# Shaping a minibinder against a bacterial FMN reductase-like protein

A proline, the one amino acid whose side chain closes a ring onto its own backbone, sits between a methionine and an arginine in a loop of our target. That target is a bacterial NADPH-dependent FMN reductase-like domain-containing protein, and the sequence used here may be just one domain of it.

Target sequence: MKKILLISATSKTNYDLSKELKKLLVNDFSGIDVKIISLEDYELPLYTAKNSTLNDKKSLNNIRTITDYLVESDGVIFAGPEYNGSIPPILVNTITWISTTTEYWRDAFLNKIGLIVTSSGGGGNKFLLTLKIQLEHLGMVVMPRNITINNSSPLKKDSAKKILKQFVNLA

Starting minibinder, 75 residues: NALSEELASRLVDILLAYLRELTGNDEIIERVRRKLSTVDFGGWTQEEIEDLVQAIFQNVLLVAADEDDEPRRRR

Every structure here is a prediction, and every verdict on binding is computed from those structures rather than measured.

Each step makes one or more swaps in the parent, meaning the best design so far, and compares the result with it. Swaps always refer to the binder. At the outset, the model cannot place the binder on the target with confidence.

## Step 1: p.Leu36Pro and p.Asn59Ser

Problem: What happens when Leu36 in the binder's second helix becomes proline and Asn59 in its third helix becomes serine?

Solution: The variant is predicted to bind more weakly, so the parent stays. Neither design docks reliably, which leaves no contacts to compare. Proline lacks the backbone NH that a helix needs and may disturb the fold, but the serine could also be responsible.

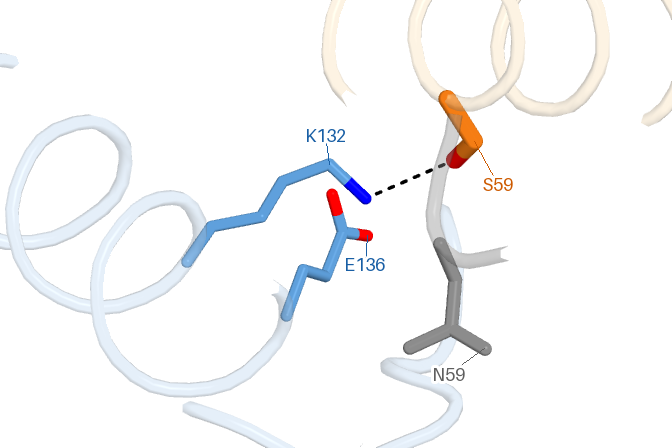
The p.Asn59Ser swap near target Lys132 and Glu136, with the old binder laid onto the new pose; in close-ups the old side chain is gray, the new one orange and target residues blue. Here and below, any dashes link polar atoms that lie close in one sampled model; only those that persist from model to model count as bonds in the text.

## Step 2: p.Val39Thr and p.Trp44Val

Problem: Both positions lie in the loop between the binder's second and third helices. How does it fare with a polar threonine at 39 and a compact valine at 44?

Solution: The predicted effect is negative, and both swaps are dropped. The binder's placement remains uncertain. Together the swaps remove nonpolar surface, which might matter for folding or docking.

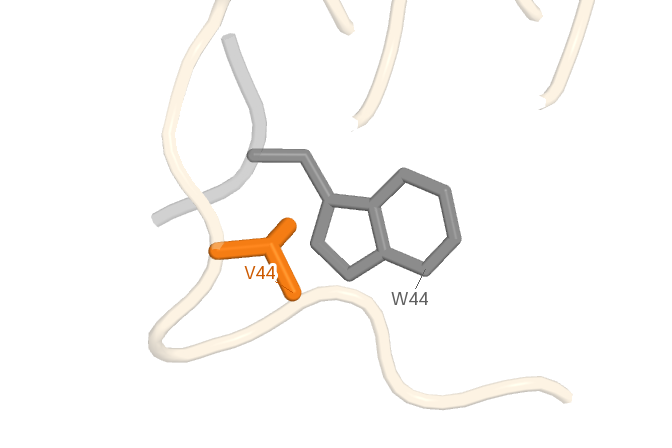
The p.Trp44Val swap, with the old binder laid onto the new pose and no target residue close enough to draw.

## Step 3: p.Leu52Gly

Problem: What follows from removing the side chain of Leu52 in the third helix?

Solution: This swap is predicted to be harmful and is discarded. With no trustworthy pose on either side, we can only infer a cause: glycine offers nothing to pack against and makes a helix more flexible.

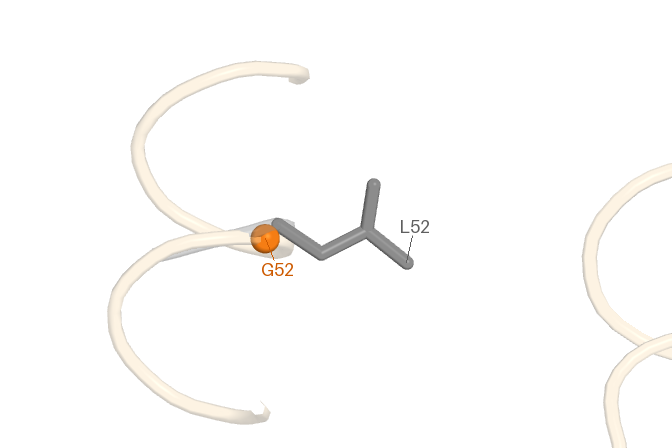
The p.Leu52Gly swap, with the old binder laid onto the new pose and no target residue within drawing range.

## Step 4: p.Glu48Leu

Problem: Near the start of the third helix, does it matter if acidic Glu48 becomes a hydrophobic leucine?

Solution: The swap is predicted to be harmless, with no real benefit, and the parent stands. Both versions lack a dependable pose, so this says little about what the position would need in a docked binder.

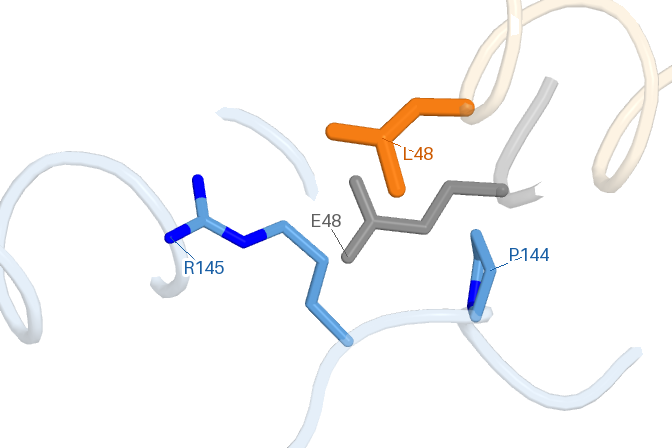
The p.Glu48Leu swap with target Pro144 and Arg145.

## Step 5: p.Val39Trp and p.Glu48Arg

Problem: What about a bulky tryptophan at loop position 39, combined with a charge reversal at helix position 48?

Solution: The result is a predicted loss, and neither swap is kept. Docking is still unresolved, so contacts cannot tell us whether bulk or charge is to blame.

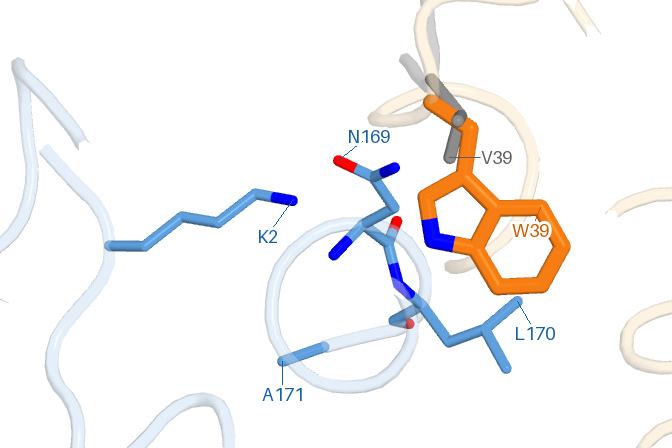
The p.Val39Trp swap near target Lys2, Asn169, Leu170 and Ala171, with the old binder laid onto the new pose.

## Step 6: p.Ala55Ser

Problem: Serine is alanine with a hydroxyl added. What does that addition do at position 55, midway along the third helix?

Solution: The variant is predicted to bind more tightly and becomes the parent. A confident pose now appears, in which Ser55 hydrogen-bonds to the target's Glu136 and to the backbone of its Val142. Alanine's methyl group can do neither. A hydroxyl both donates and accepts hydrogen bonds, so it plausibly fixes the helix in place by linking these polar groups.

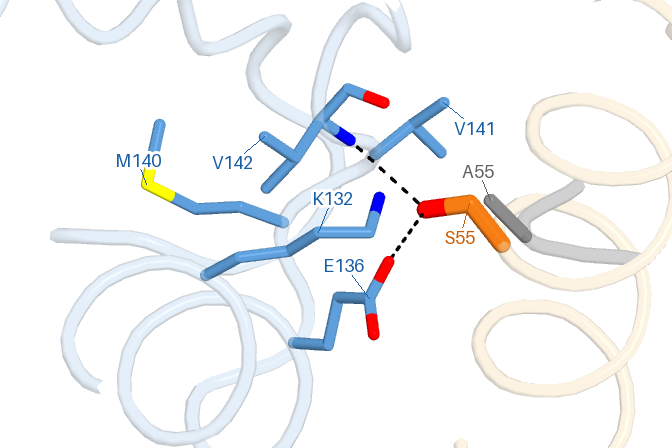
The p.Ala55Ser swap with target Lys132, Glu136, Met140, Val141 and Val142.

## Step 7: p.Leu52Val and p.Arg74Glu

Problem: How does the new parent respond to a shorter, branched valine at helix position 52 and a reversed charge at 74 in its tail?

Solution: A large predicted loss rules the pair out. In the parent, Leu52 rests against target Pro144 and Leu170, while Arg74 only grazes target Glu103. The variant no longer docks convincingly. Valine may be too short for that hydrophobic patch, which would agree with the earlier glycine result, but an acid near Glu103 could also contribute.

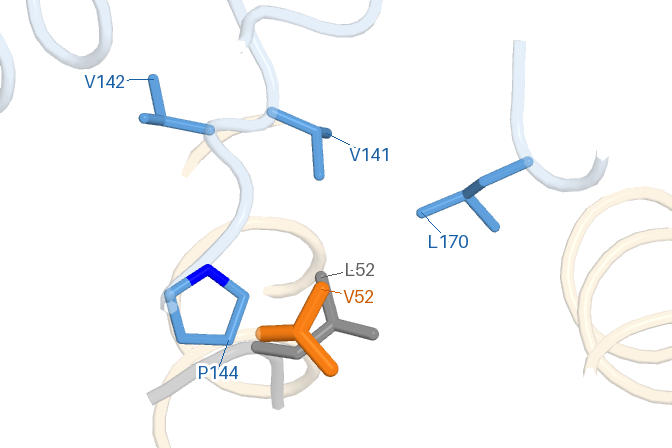
The p.Leu52Val swap with target Val141, Val142, Pro144 and Leu170.

## Step 8: p.Trp44Tyr and p.Glu48Asp

Problem: These swaps preserve chemical character while reducing size. What comes of a smaller aromatic at loop position 44 and a shorter acid at helix position 48?

Solution: They bring a large predicted gain, and both enter the parent. Trp44 lay against target Met143, Pro144 and Gln166; Tyr44 keeps Pro144 and Gln166 but exchanges Met143 for Arg145. Asp48 still touches Pro144 and Arg145, although it loses the salt bridge that Glu48 made with the arginine.

The surroundings change too. Binder Asp40 and Gly42 now hydrogen-bond through their backbones to target Gln166, and Asp40 also nestles against it, while the bond from binder Gly43's backbone to Arg145 disappears. Binder Asp51 loses a salt bridge to target Lys132 but escapes the like charge of Glu136. The loop seems to settle into a better fit, though neither swap can be credited alone.

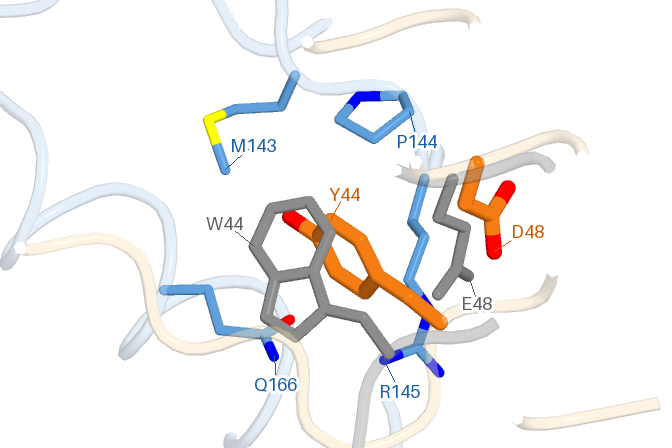
The p.Trp44Tyr and p.Glu48Asp swaps with target Met143, Pro144, Arg145 and Gln166.

## Step 9: p.Val63Asn

Problem: Further along the third helix, what does a polar asparagine do in place of Val63?

Solution: Predicted binding is essentially unchanged, and the parent keeps its valine. Val63 brushes target Leu110 and Asn111, whereas Asn63 forms a hydrogen bond with Asn111. A new bond need not pay off, perhaps because it only replaces bonds that both amides would otherwise make with water.

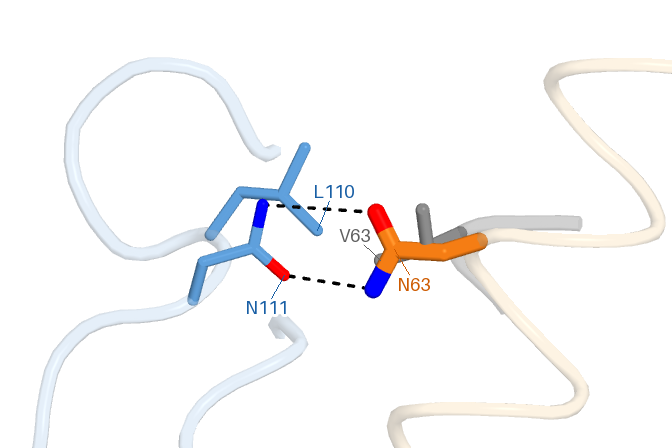
The p.Val63Asn swap with target Leu110 and Asn111.

## Step 10: p.Gln46Ala

Problem: What is the effect of trimming Gln46, at the beginning of the third helix, to alanine?

Solution: The predicted effect is neutral, so the swap is not carried forward. Neither side chain holds a lasting contact with the target, which fits the indifference. Elsewhere, binder Gln58 picks up contact with target Glu136, without evident benefit.

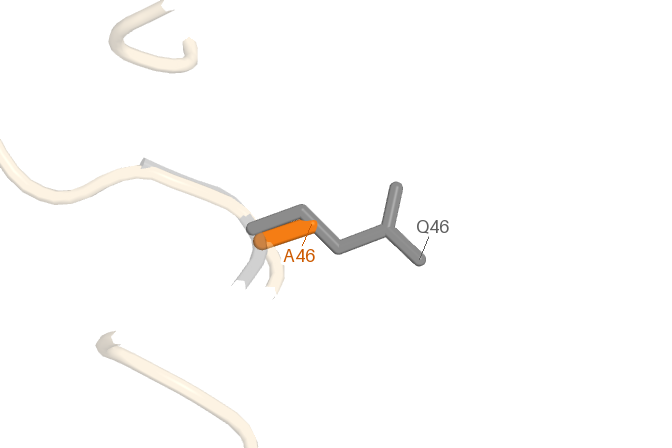
The p.Gln46Ala swap, with no target residue near enough to draw.

## Step 11: p.Ile56Trp and p.Asn59Arg

Problem: Positions 56 and 59 lie about a turn apart on the third helix. What happens when both grow larger?

Solution: The design is predicted to bind far more weakly and is set aside. In the parent, Ile56 and Asn59 both press against target Val141, and Asn59 hydrogen-bonds to target Asn111 and the backbone of Gly139. With tryptophan and arginine, the model loses confidence in the pose. Crowding of a snug surface is a reasonable guess, as is loss of the asparagine's bonds, but the two swaps cannot be separated.

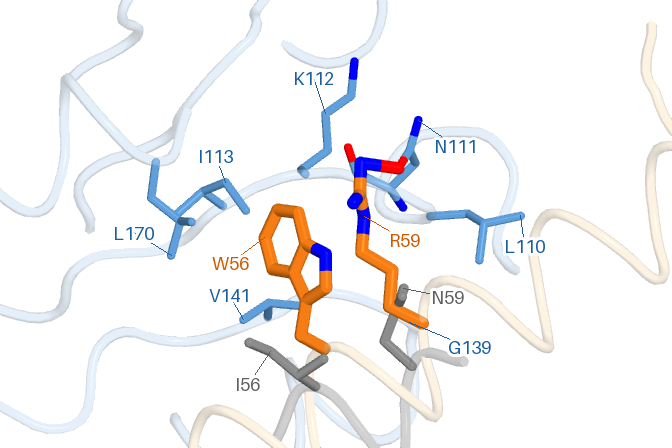
The p.Asn59Arg and p.Ile56Trp swaps among target residues including Asn111, Gly139 and Val141.

## Step 12: p.Tyr44Arg

Problem: How does the binder's loop fare with a flexible, positively charged arginine in place of Tyr44?

Solution: The predicted effect is strongly negative, and tyrosine stays. Its ring lies against target Pro144, Arg145 and Gln166, whereas the arginine variant has no reliable placement. Because this swap comes alone, the loss belongs to position 44. Aromatic rings stack well on proline, so arginine probably sacrifices that fit while bringing a like charge toward Arg145.

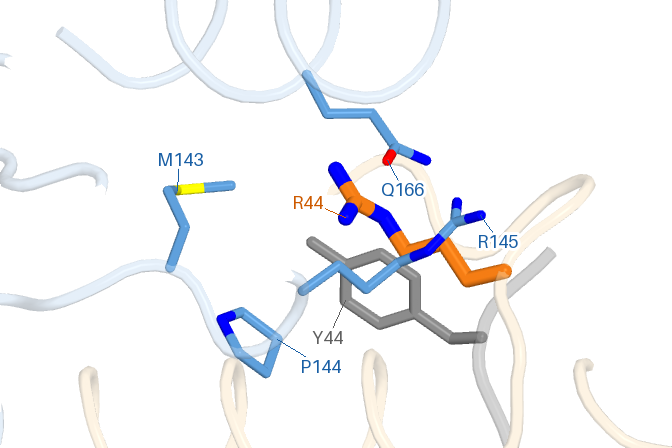
The p.Tyr44Arg swap with target Met143, Pro144, Arg145 and Gln166, the variant laid onto the earlier design's pose.

## Step 13: p.Asp40Glu and p.Arg74Ile

Problem: What results from lengthening the acid at loop position 40 while making tail position 74 hydrophobic?

Solution: The pair is predicted to be very harmful, leaving the parent in place. Glu40 retains the backbone hydrogen bond to target Gln166 but loses the close packing that Asp40 had there. Ile74 gives up the arginine's faint contact with target Glu103, and binder Val63 settles against target Leu110. These modest changes hardly explain so large a loss. Arg74 has been replaced in two heavily penalized pairs, so it may matter more than its contact suggests, though it was never changed alone.

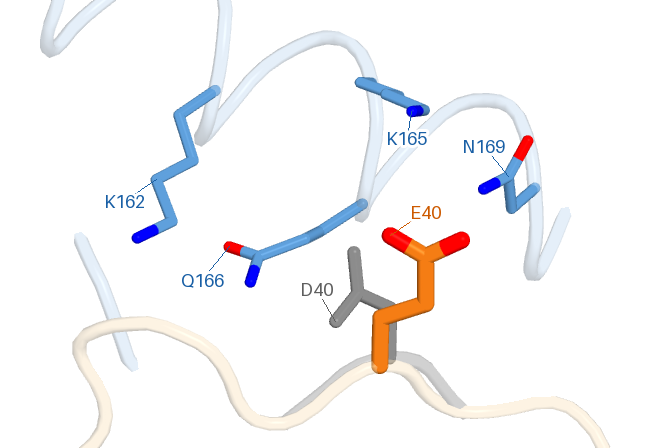
The p.Asp40Glu swap with target Lys162, Lys165, Gln166 and Asn169.

## Step 14: p.Arg10Ala and p.Glu70Arg

Problem: What happens when the first helix loses a positive charge at 10 and the end of the third helix turns from negative to positive at 70?

Solution: This combination is predicted to be helpful, and both swaps join the parent. Neither position touches the target consistently, before or after, so contacts do not explain the gain. Alanine's liking for helices or the altered charge distribution might play a part.

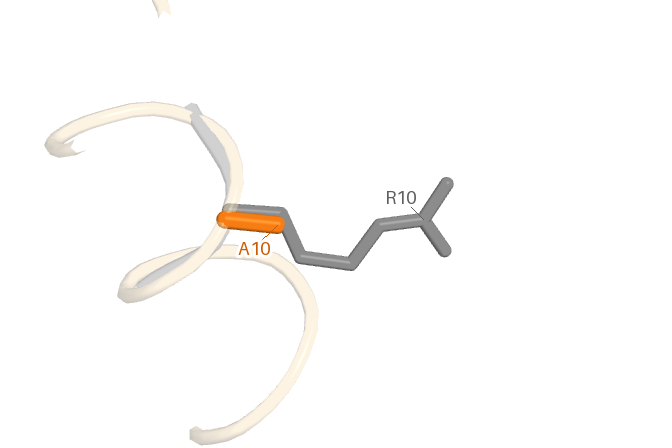
The p.Arg10Ala swap, with no target residue close enough to draw.

## Step 15: p.Tyr18Ala

Problem: What follows when Tyr18, in the binder's first helix, is cut back to alanine?

Solution: Binding is predicted to be much weaker, and the swap is rejected. Neither residue has a steady target contact, yet the interface shifts. Binder Asp40 stops packing against target Gln166, and Gly42 loses its backbone bond to it. Instead, binder Lys35 leans on target Leu170 and bonds to its backbone, while binder Thr38 bonds to the backbone of target Asn169. Tyr18 may support the fold that positions the loop.

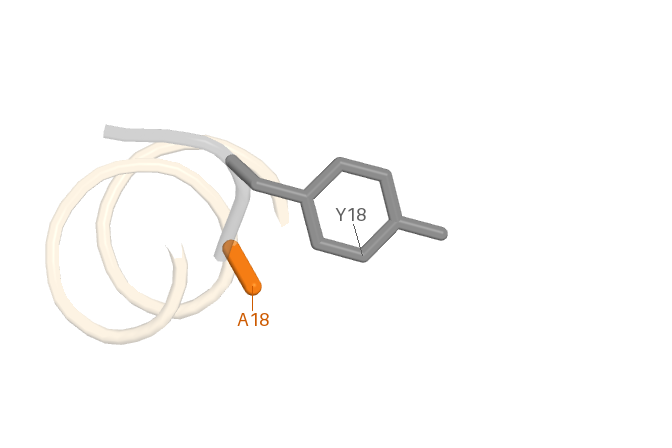
The p.Tyr18Ala swap, with the old binder laid onto the new pose and no target residue in drawing range.

## Step 16: p.Gln58Leu

Problem: On the third helix, how does a nonpolar leucine compare with the similarly sized Gln58?

Solution: It gives a predicted loss, so glutamine remains. Both side chains lie against target Glu136, and the contacts alone do not distinguish them. A polar amide is probably a better neighbor for a carboxylate than a hydrocarbon that screens it from water.

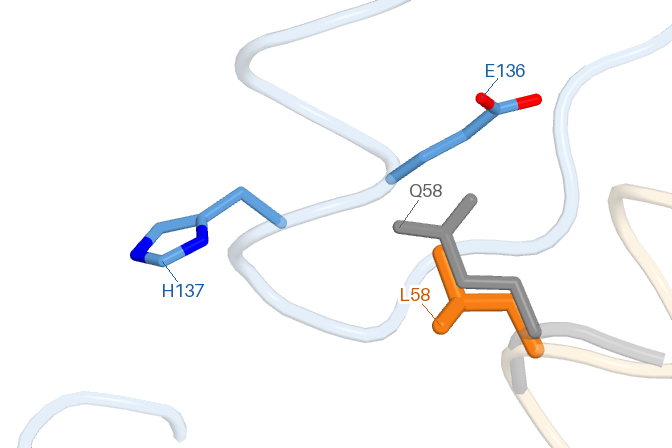
The p.Gln58Leu swap with target Glu136 and His137.

## Step 17: p.Ile56Val and p.Leu62Ala

Problem: What happens when two hydrophobic side chains of the third helix, Ile56 and Leu62, both shrink?

Solution: The variant is predicted to bind much more weakly, and neither swap is retained. Val56 only skims target Val141, where Ile56 sat firmly, while Ala62 still touches target Arg106 as Leu62 did. The binder's Asp40 packing and Gly42 backbone bond at target Gln166 vanish. New contacts, from binder Lys35 to target Leu170 and binder Asp51 to target Pro144, do not compensate. Thinner packing may let the helix shift, though the share of each swap is unknown.

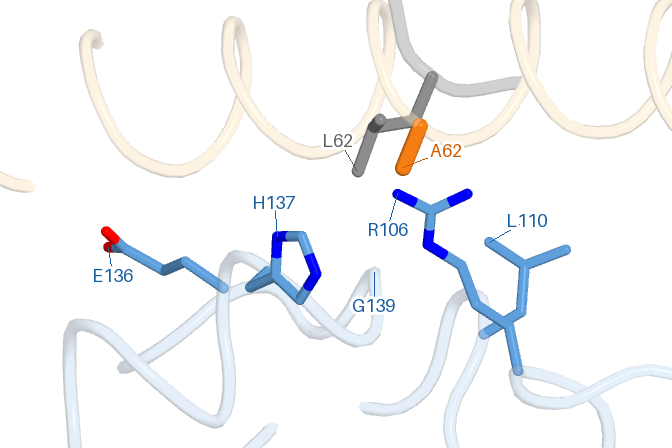
The p.Leu62Ala swap with target Arg106, Leu110, Glu136, His137 and Gly139.

## The resulting design

The best design is the parent established in step 14, carrying p.Arg10Ala, p.Trp44Tyr, p.Glu48Asp, p.Ala55Ser and p.Glu70Arg. It has a confidently modelled interface and is predicted to bind far more tightly than the start.

Final sequence: NALSEELASALVDILLAYLRELTGNDEIIERVRRKLSTVDFGGYTQEDIEDLVQSIFQNVLLVAADEDDRPRRRR

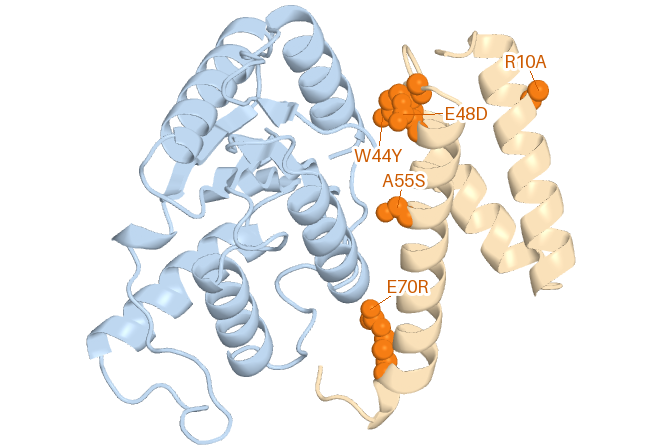
The whole final complex, with the target pale blue, the binder pale orange and side chains that differ from the start as orange spheres.

## What this target wants from a binder

The predictions favor a helix laid along the target's stretch from Gly139 to Arg145, with an adjoining loop against Gln166. The clearest preferences are a small hydroxyl at binder position 55, bonding to target Glu136 and the Val142 backbone, and an aromatic ring at 44 over target Pro144. Tyrosine there does best in company with Asp48. Position 58 prefers polar glutamine to leucine beside target Glu136.

With less certainty, since the evidence comes largely from paired swaps, the predictions favor full-sized aliphatic side chains in the binder: Leu52 on target Pro144, Ile56 on Val141 and Leu62 on Arg106. Binder Asn59 supplies a compact amide for target Asn111 and the Gly139 backbone. Around the binder's loop, the backbones of Asp40 and Gly42 bond to target Gln166, that of Thr38 bonds to Asn169, and Val39 covers Leu170.

The models argue against arginine at 44, glycine at 52 and stripping away Tyr18, even though that ring has no steady contact with the target. They also suggest caution about resizing the side chains facing target Val141 or replacing binder Arg74. Positions 46 and 63 tolerate the swaps tried, and an extra hydrogen bond at 63 earns no predicted gain.